Fitting a nanobody to a helical patch on a zinc finger protein

The site on this target, a YgiT-type zinc finger protein from Aggregatilinea, mixes oily side chains with charged and polar ones on a largely helical surface. A binder has to shield the nonpolar groups from water without leaving the polar ones buried and unpaired. The binder here is a 122-residue nanobody, numbered sequentially along its chain rather than by an antibody scheme. All structures and effects on binding come from computation, and none has been measured.

Target sequence: MATCTVCGGKMKSAREDVVRVIEGQPVRVLDLSVNKCTVCGAITLKRWFSLKEIDAMLQDRLKHTQFDAITWEQLISEYALPAMMIM

Starting nanobody: QVQLQESGGGSVQPGGSLTLSCAASGYTSSSRPMGWFRQAPGKENEGVAAISTSGSYTTYADSVKGRFTISRDNAKDTVYLRMNSLKPEDTAIYYCASLKYDSSTGSFIFYWGQGTQVTVSS

In the starting model, the nanobody's Pro33 in CDR1, Ala50 in CDR2, Leu99 and Phe110 in CDR3, and framework Phe37 gather around the target's Leu81. Elsewhere in CDR2, Thr53 makes a backbone hydrogen bond with the target's Glu78, and Ser56 hydrogen-bonds to its Asp60. Every edit is made in the nanobody and judged against the parent sequence, meaning the best design so far.

The first variant combines R32F in CDR1 with F110L in CDR3 and is a poorer predicted binder. In the parent, Arg32 only grazes the target's Ser77, while Phe110 rests on its Leu81. The variant cannot be placed reliably, so its contacts are unknown. Either losing the charge at 32 or losing the ring at 110 could be responsible.

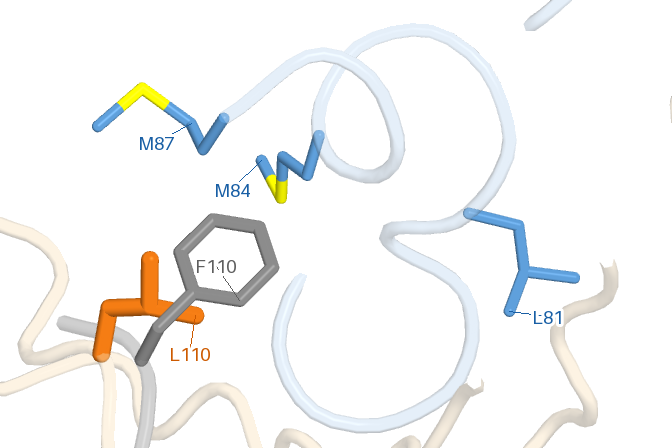
F110L is shown near Leu81, Met84 and Met87, with the old side chain in gray, the new one in orange and target residues in blue. Each close-up shows one of several predicted models, with close polar atoms joined by dashes; only those that persist from model to model count as bonds in the text.

With L99G in CDR3, predicted binding is essentially unchanged. Leu99 lies against the target's Ala80 and Leu81, whereas glycine, with no side chain, only brushes Leu81. A residue can evidently sit in an interface and contribute little. The parent keeps its leucine.

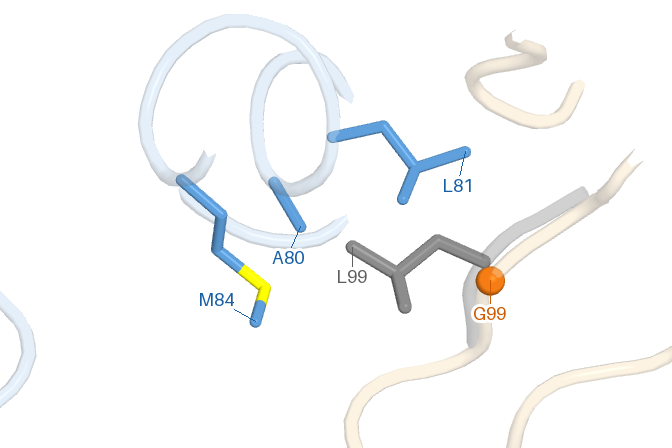
L99G is shown beside the target's Ala80, Leu81 and Met84.

P33F in CDR1 gives a predicted loss. Pro33 nestles against the target's Ser77, Glu78 and Leu81, and no dependable arrangement emerges with phenylalanine. Proline is compact and restrains its own backbone, so the replacement may crowd the target, loosen the loop, or both.

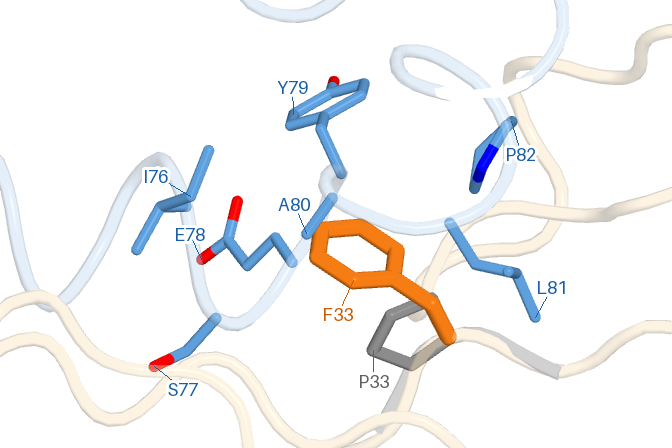
The P33F variant is laid onto the earlier design's pose, beside target residues Ile76 through Pro82.

The CDR2 variant Y57K is predicted to bind more weakly. Tyr57 lies across the target's Asp60, Tyr79 and Pro82. Lysine might seem a natural partner for the aspartate, but the model finds no convincing placement for this variant. A flexible, charged chain is probably a poor substitute for a flat ring against tyrosine and proline.

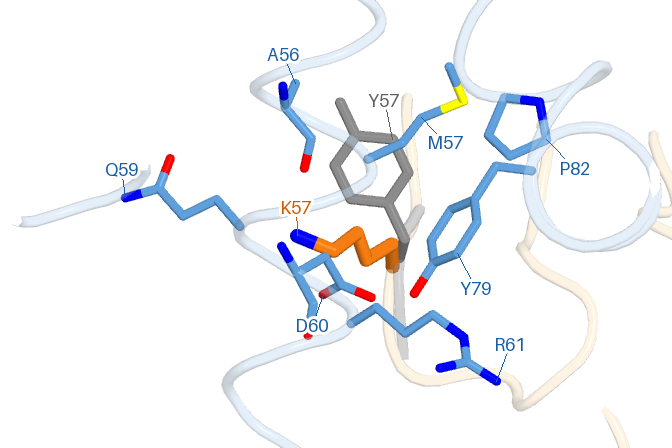
The Y57K variant is laid onto the earlier design's pose, near the target's Asp60, Tyr79 and Pro82.

S52N, also in CDR2, makes a better predicted binder and is carried forward. Both serine and asparagine touch the target's Tyr79, so the contacts do not explain the gain. The somewhat larger amide may simply fit the ring better.

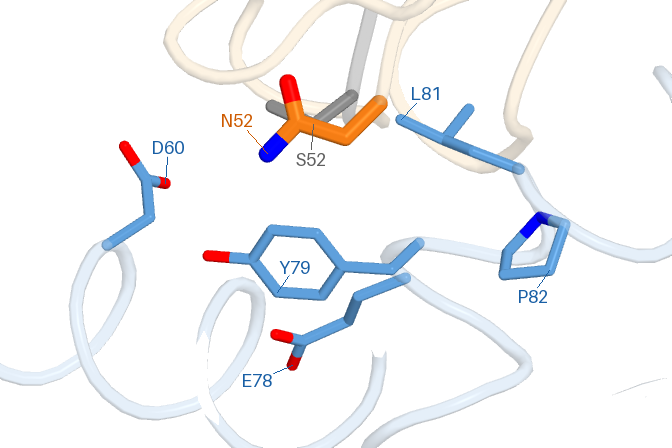
S52N is shown with the target's Tyr79 and nearby Asp60, Glu78, Leu81 and Pro82.

With I109T in CDR3, predicted binding is improved, and the edit joins the parent sequence. Neither side chain touches the target consistently, but the nanobody settles differently. Its Pro33 and Phe37 gain contact with the target's Leu81, and its Ala50 with Pro82, while Pro33 leaves Ser77 and Ala80 and Tyr57 leaves Leu81. The effect is presumably indirect, perhaps through the shape of CDR3.

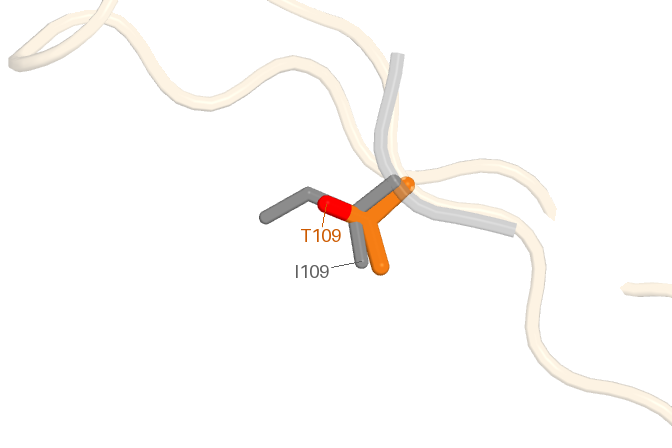
I109T is shown with no target residue close enough to be drawn.

A50W in CDR2 yields a poorer predicted binder. Ala50 meets the target's Leu81, Pro82 and Met85, whereas tryptophan meets Ala80 and Met85 and the complex rearranges. The nanobody's Pro33 moves from Leu81 to Tyr79 and Ala80, its Phe37 loses Leu81, and its Tyr57 trades Pro82 for Met57. Tryptophan suits a nonpolar patch chemically, but its rigid double ring may be too bulky here.

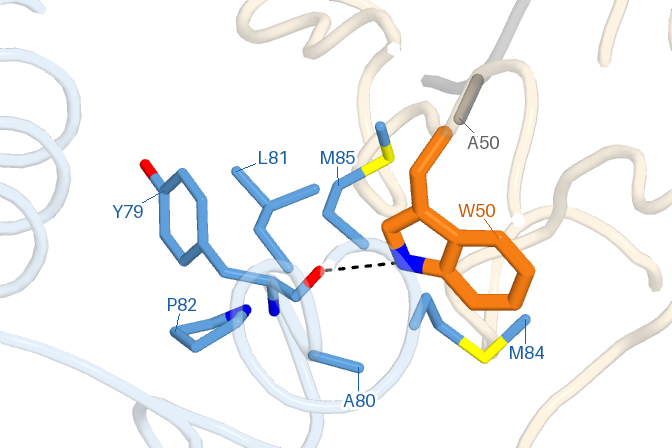
A50W is shown among the target's Ala80, Leu81, Pro82 and Met85.

Pairing P33I in CDR1 with Y101I in CDR3 brings a large predicted loss. In the parent, Pro33 touches the target's Glu78 and Leu81, and Tyr101 lies along its helical Glu73 and Ile76. The variant has no trustworthy placement. The result agrees with P33F in suggesting that proline suits position 33, although removing the tyrosine could matter just as much.

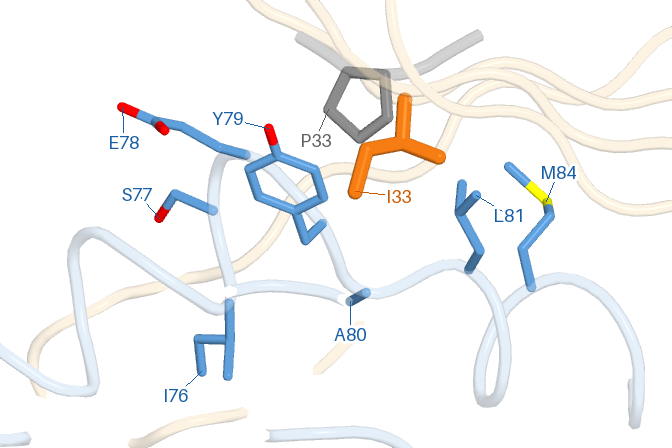
P33I is shown beside target residues Ile76 through Leu81, and Met84.

L99V leaves predicted binding about where it was and is not adopted. The nanobody's Leu99 now reaches the target's Ala80, Leu81 and Met84. The shorter valine keeps only Leu81, while Pro33 regains Ser77. As with glycine, trimming this side chain seems to cost little.

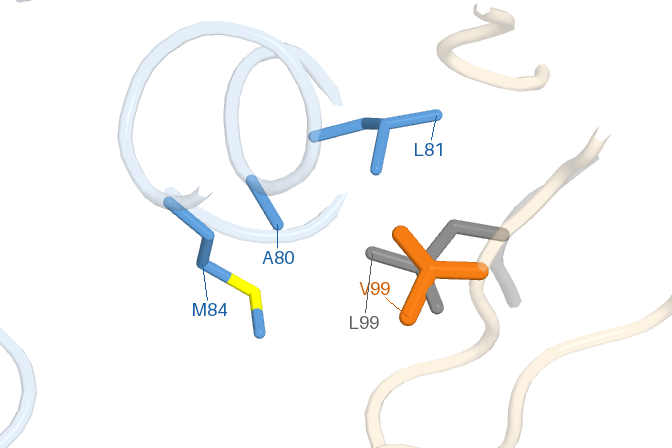
L99V is shown next to the target's Ala80, Leu81 and Met84.

G106D in CDR3 produces a predicted gain and is kept. Gly106 has no lasting contact with the target, but aspartate hydrogen-bonds to its Ser33, on a strand, and forms a salt bridge with its Lys46, on a loop. The nanobody's Tyr101 also picks up the target's Trp72. A hydroxyl and a positive charge both complement a carboxylate, which plausibly accounts for the improvement.

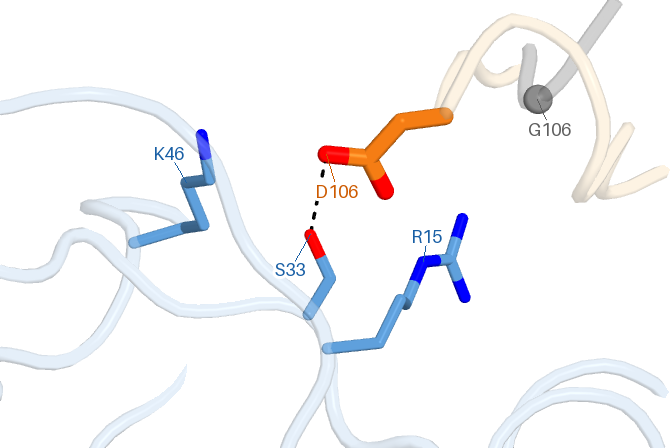
G106D is shown with the target's Arg15, Ser33 and Lys46.

The variant carrying Y57N and L99V is predicted to bind much more weakly. The nanobody's Tyr57 spans the target's Asp60, Tyr79, Pro82 and Ile86, but asparagine retains only Tyr79. Valine at 99 again keeps just Leu81, and Phe110 gains the target's Met84. Since L99V alone was neutral in an earlier parent, the missing ring at 57 is the likelier cause, consistent with Y57K.

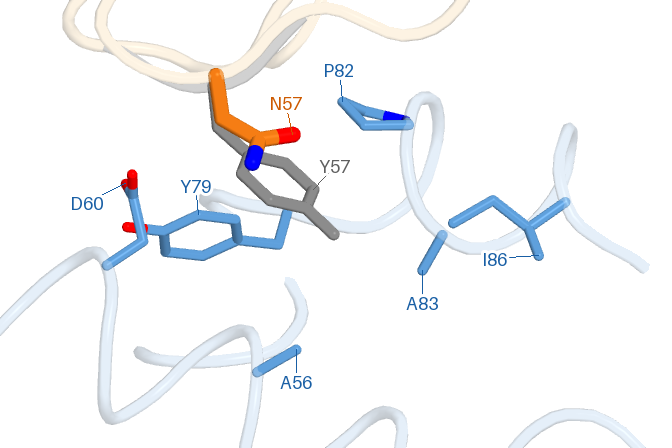
Y57N is shown near the target's Asp60, Tyr79, Pro82 and Ile86.

With I51W in CDR2, predicted binding is sharply reduced. Isoleucine and tryptophan each only skim the target's Pro82, and the nanobody's Pro33 loses the target's Glu78, which hardly explains so large an effect. This position usually points into a nanobody's core, so tryptophan may distort the support for CDR2.

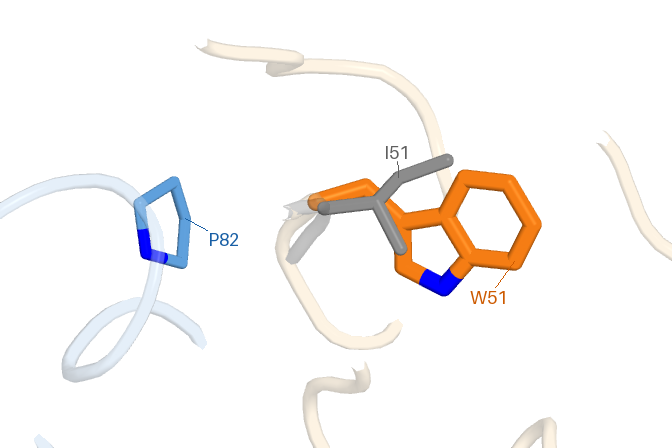
I51W is shown with the target's Pro82.

A50I and T59Y, both in CDR2, together give a better predicted binder, which becomes the parent sequence. Position 50 goes from touching the target's Leu81, Pro82 and Met85 to lying against Met84 and Met85. Thr59 touched Pro82 and hydrogen-bonded to its backbone, whereas Tyr59 bonds to the backbone of Tyr79 and covers Leu81, Pro82 and Met85. The nanobody's framework Gly47 also gains a backbone-to-backbone hydrogen bond with Met85.

As with A50W, the nanobody's Pro33 moves to Tyr79 and Ala80, Pro33 and Phe37 give up Leu81, and Tyr57 gives up Pro82. Those changes alone therefore cannot decide the outcome. Here the new tyrosine may compensate by covering the vacated surface, though neither edit is tested separately.

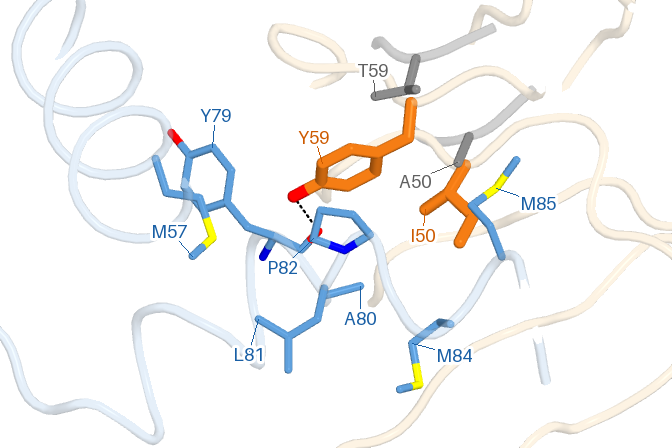
T59Y and A50I are shown with the target's Tyr79, Leu81, Pro82, Met84 and Met85.

Y57W with Y59W makes a far poorer predicted binder. Trp57 keeps the target's Asp60 and Tyr79 and adds Leu81, but Trp59 touches only Met84, abandoning the tyrosine's contacts and its hydrogen bond. The nanobody's Gly47 loses its bond to Met85, and its Leu99 and Phe110 lose Met84, although Tyr101 gains Ser77. Tryptophan is bulkier and lacks the hydroxyl, so aromatic character alone seems insufficient for this pair of positions.

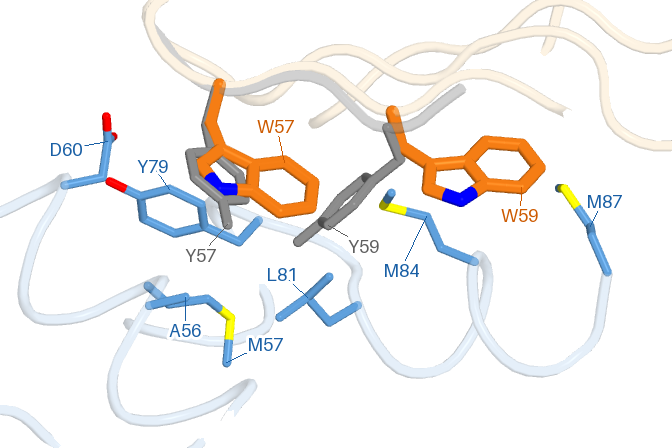
Y59W and Y57W are shown near the target's Asp60, Tyr79, Leu81 and Met84.

For F108M in CDR3, predicted binding is reduced. Phe108 reaches the target's Ile76, Ala80, Leu81 and Met84, while methionine holds only Met84. Both side chains are hydrophobic, so the difference probably lies in shape, with a broad ring covering a patch that a thin, flexible chain cannot.

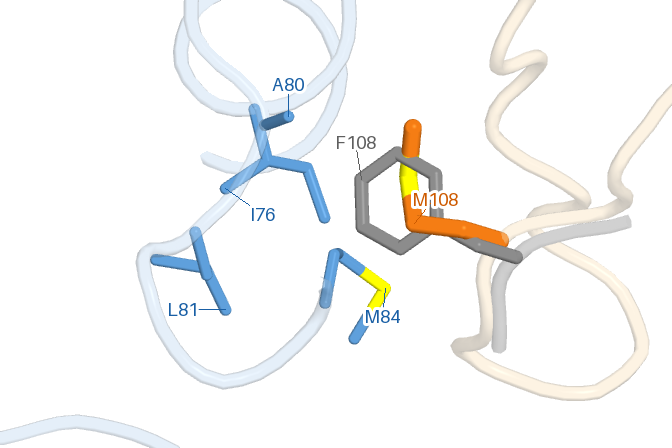
F108M is shown against the target's Ile76, Ala80, Leu81 and Met84.

The CDR3 edits Y101S and F110L together cause a large predicted loss. Tyr101 rests on the target's Glu73 and Ile76, whereas serine only just reaches Ser77. Phe110 touches the target's Met84 and Met87, and leucine keeps only Met87. The nanobody's Gly47 also loses its bond to Met85, and its Tyr59 loses Leu81. Both edits shrink the covered surface, and their shares of the loss cannot be separated.

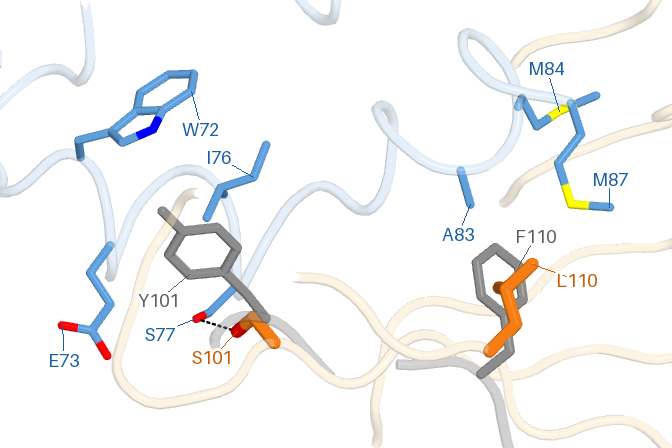
Y101S and F110L are shown with the target's Glu73, Ile76, Ser77, Met84 and Met87.

Combining R32I with Y59K gives a variant predicted to bind far more weakly. The nanobody's position 32 loses its faint contact with the target's Ser77. Lys59 forms a salt bridge with the target's Glu53 but gives up the tyrosine's backbone bond and its cover of Leu81, Pro82 and Met85. The bond from Gly47 disappears, and Phe108 loses the target's Ala80 and Met84. Phe37 gains Met84, and Tyr101 gains Trp72 and a hydrogen bond to Arg15. These additions apparently cannot repay the lost packing, though R32I may also contribute.

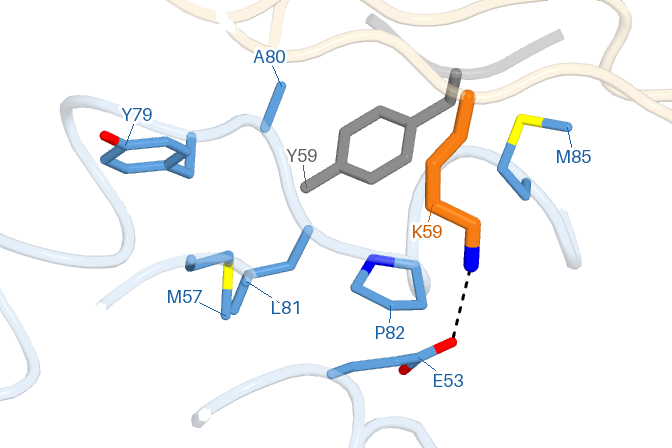
Y59K is shown with the target's Glu53, Tyr79, Leu81, Pro82 and Met85.

The best design overall carries A50I, S52N, T59Y, G106D and I109T. It is a far better predicted binder than the starting nanobody, and its interface is modelled with confidence.

Final nanobody: QVQLQESGGGSVQPGGSLTLSCAASGYTSSSRPMGWFRQAPGKENEGVAIINTSGSYTYYADSVKGRFTISRDNAKDTVYLRMNSLKPEDTAIYYCASLKYDSSTDSFTFYWGQGTQVTVSS

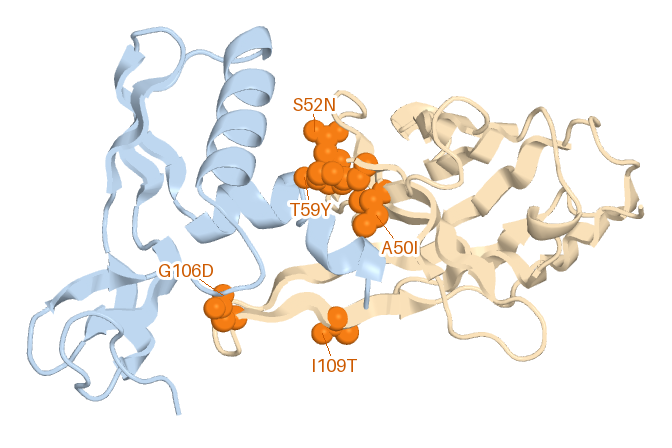
The whole final complex is shown with the target in pale blue, the binder in pale orange and the side chains that differ from the start as orange spheres.

The predictions favor a binder that covers the target from Ile76 to Met87 with closely fitted, mostly nonpolar side chains. On the nanobody, that means a compact proline at 33, tyrosine at 57 against the target's Asp60 and Tyr79, and phenylalanine at 108 over its Ile76, Ala80, Leu81 and Met84. Isoleucine at 50 and tyrosine at 59 are favored as a pair around the target's Leu81, Pro82, Met84 and Met85. Tyr101 and Phe110 also look worth keeping, though they were changed only alongside other edits.

Polar groups are favored where they have partners. The nanobody's Gly47, Thr53 and Tyr59 hydrogen-bond to the target's backbone, Ser56 bonds to its Asp60, and Asp106 to its Ser33, although the salt bridge to Lys46 is not seen in the final model. Asparagine at 52 and threonine at 109 are preferred for less clear reasons, and position 99 tolerates smaller residues. The predictions argue against tryptophan at 50 or 51, against replacing Pro33 with a bulkier residue, and against trading the interface's aromatic rings for small, flexible or charged side chains, even when an opposite charge lies nearby.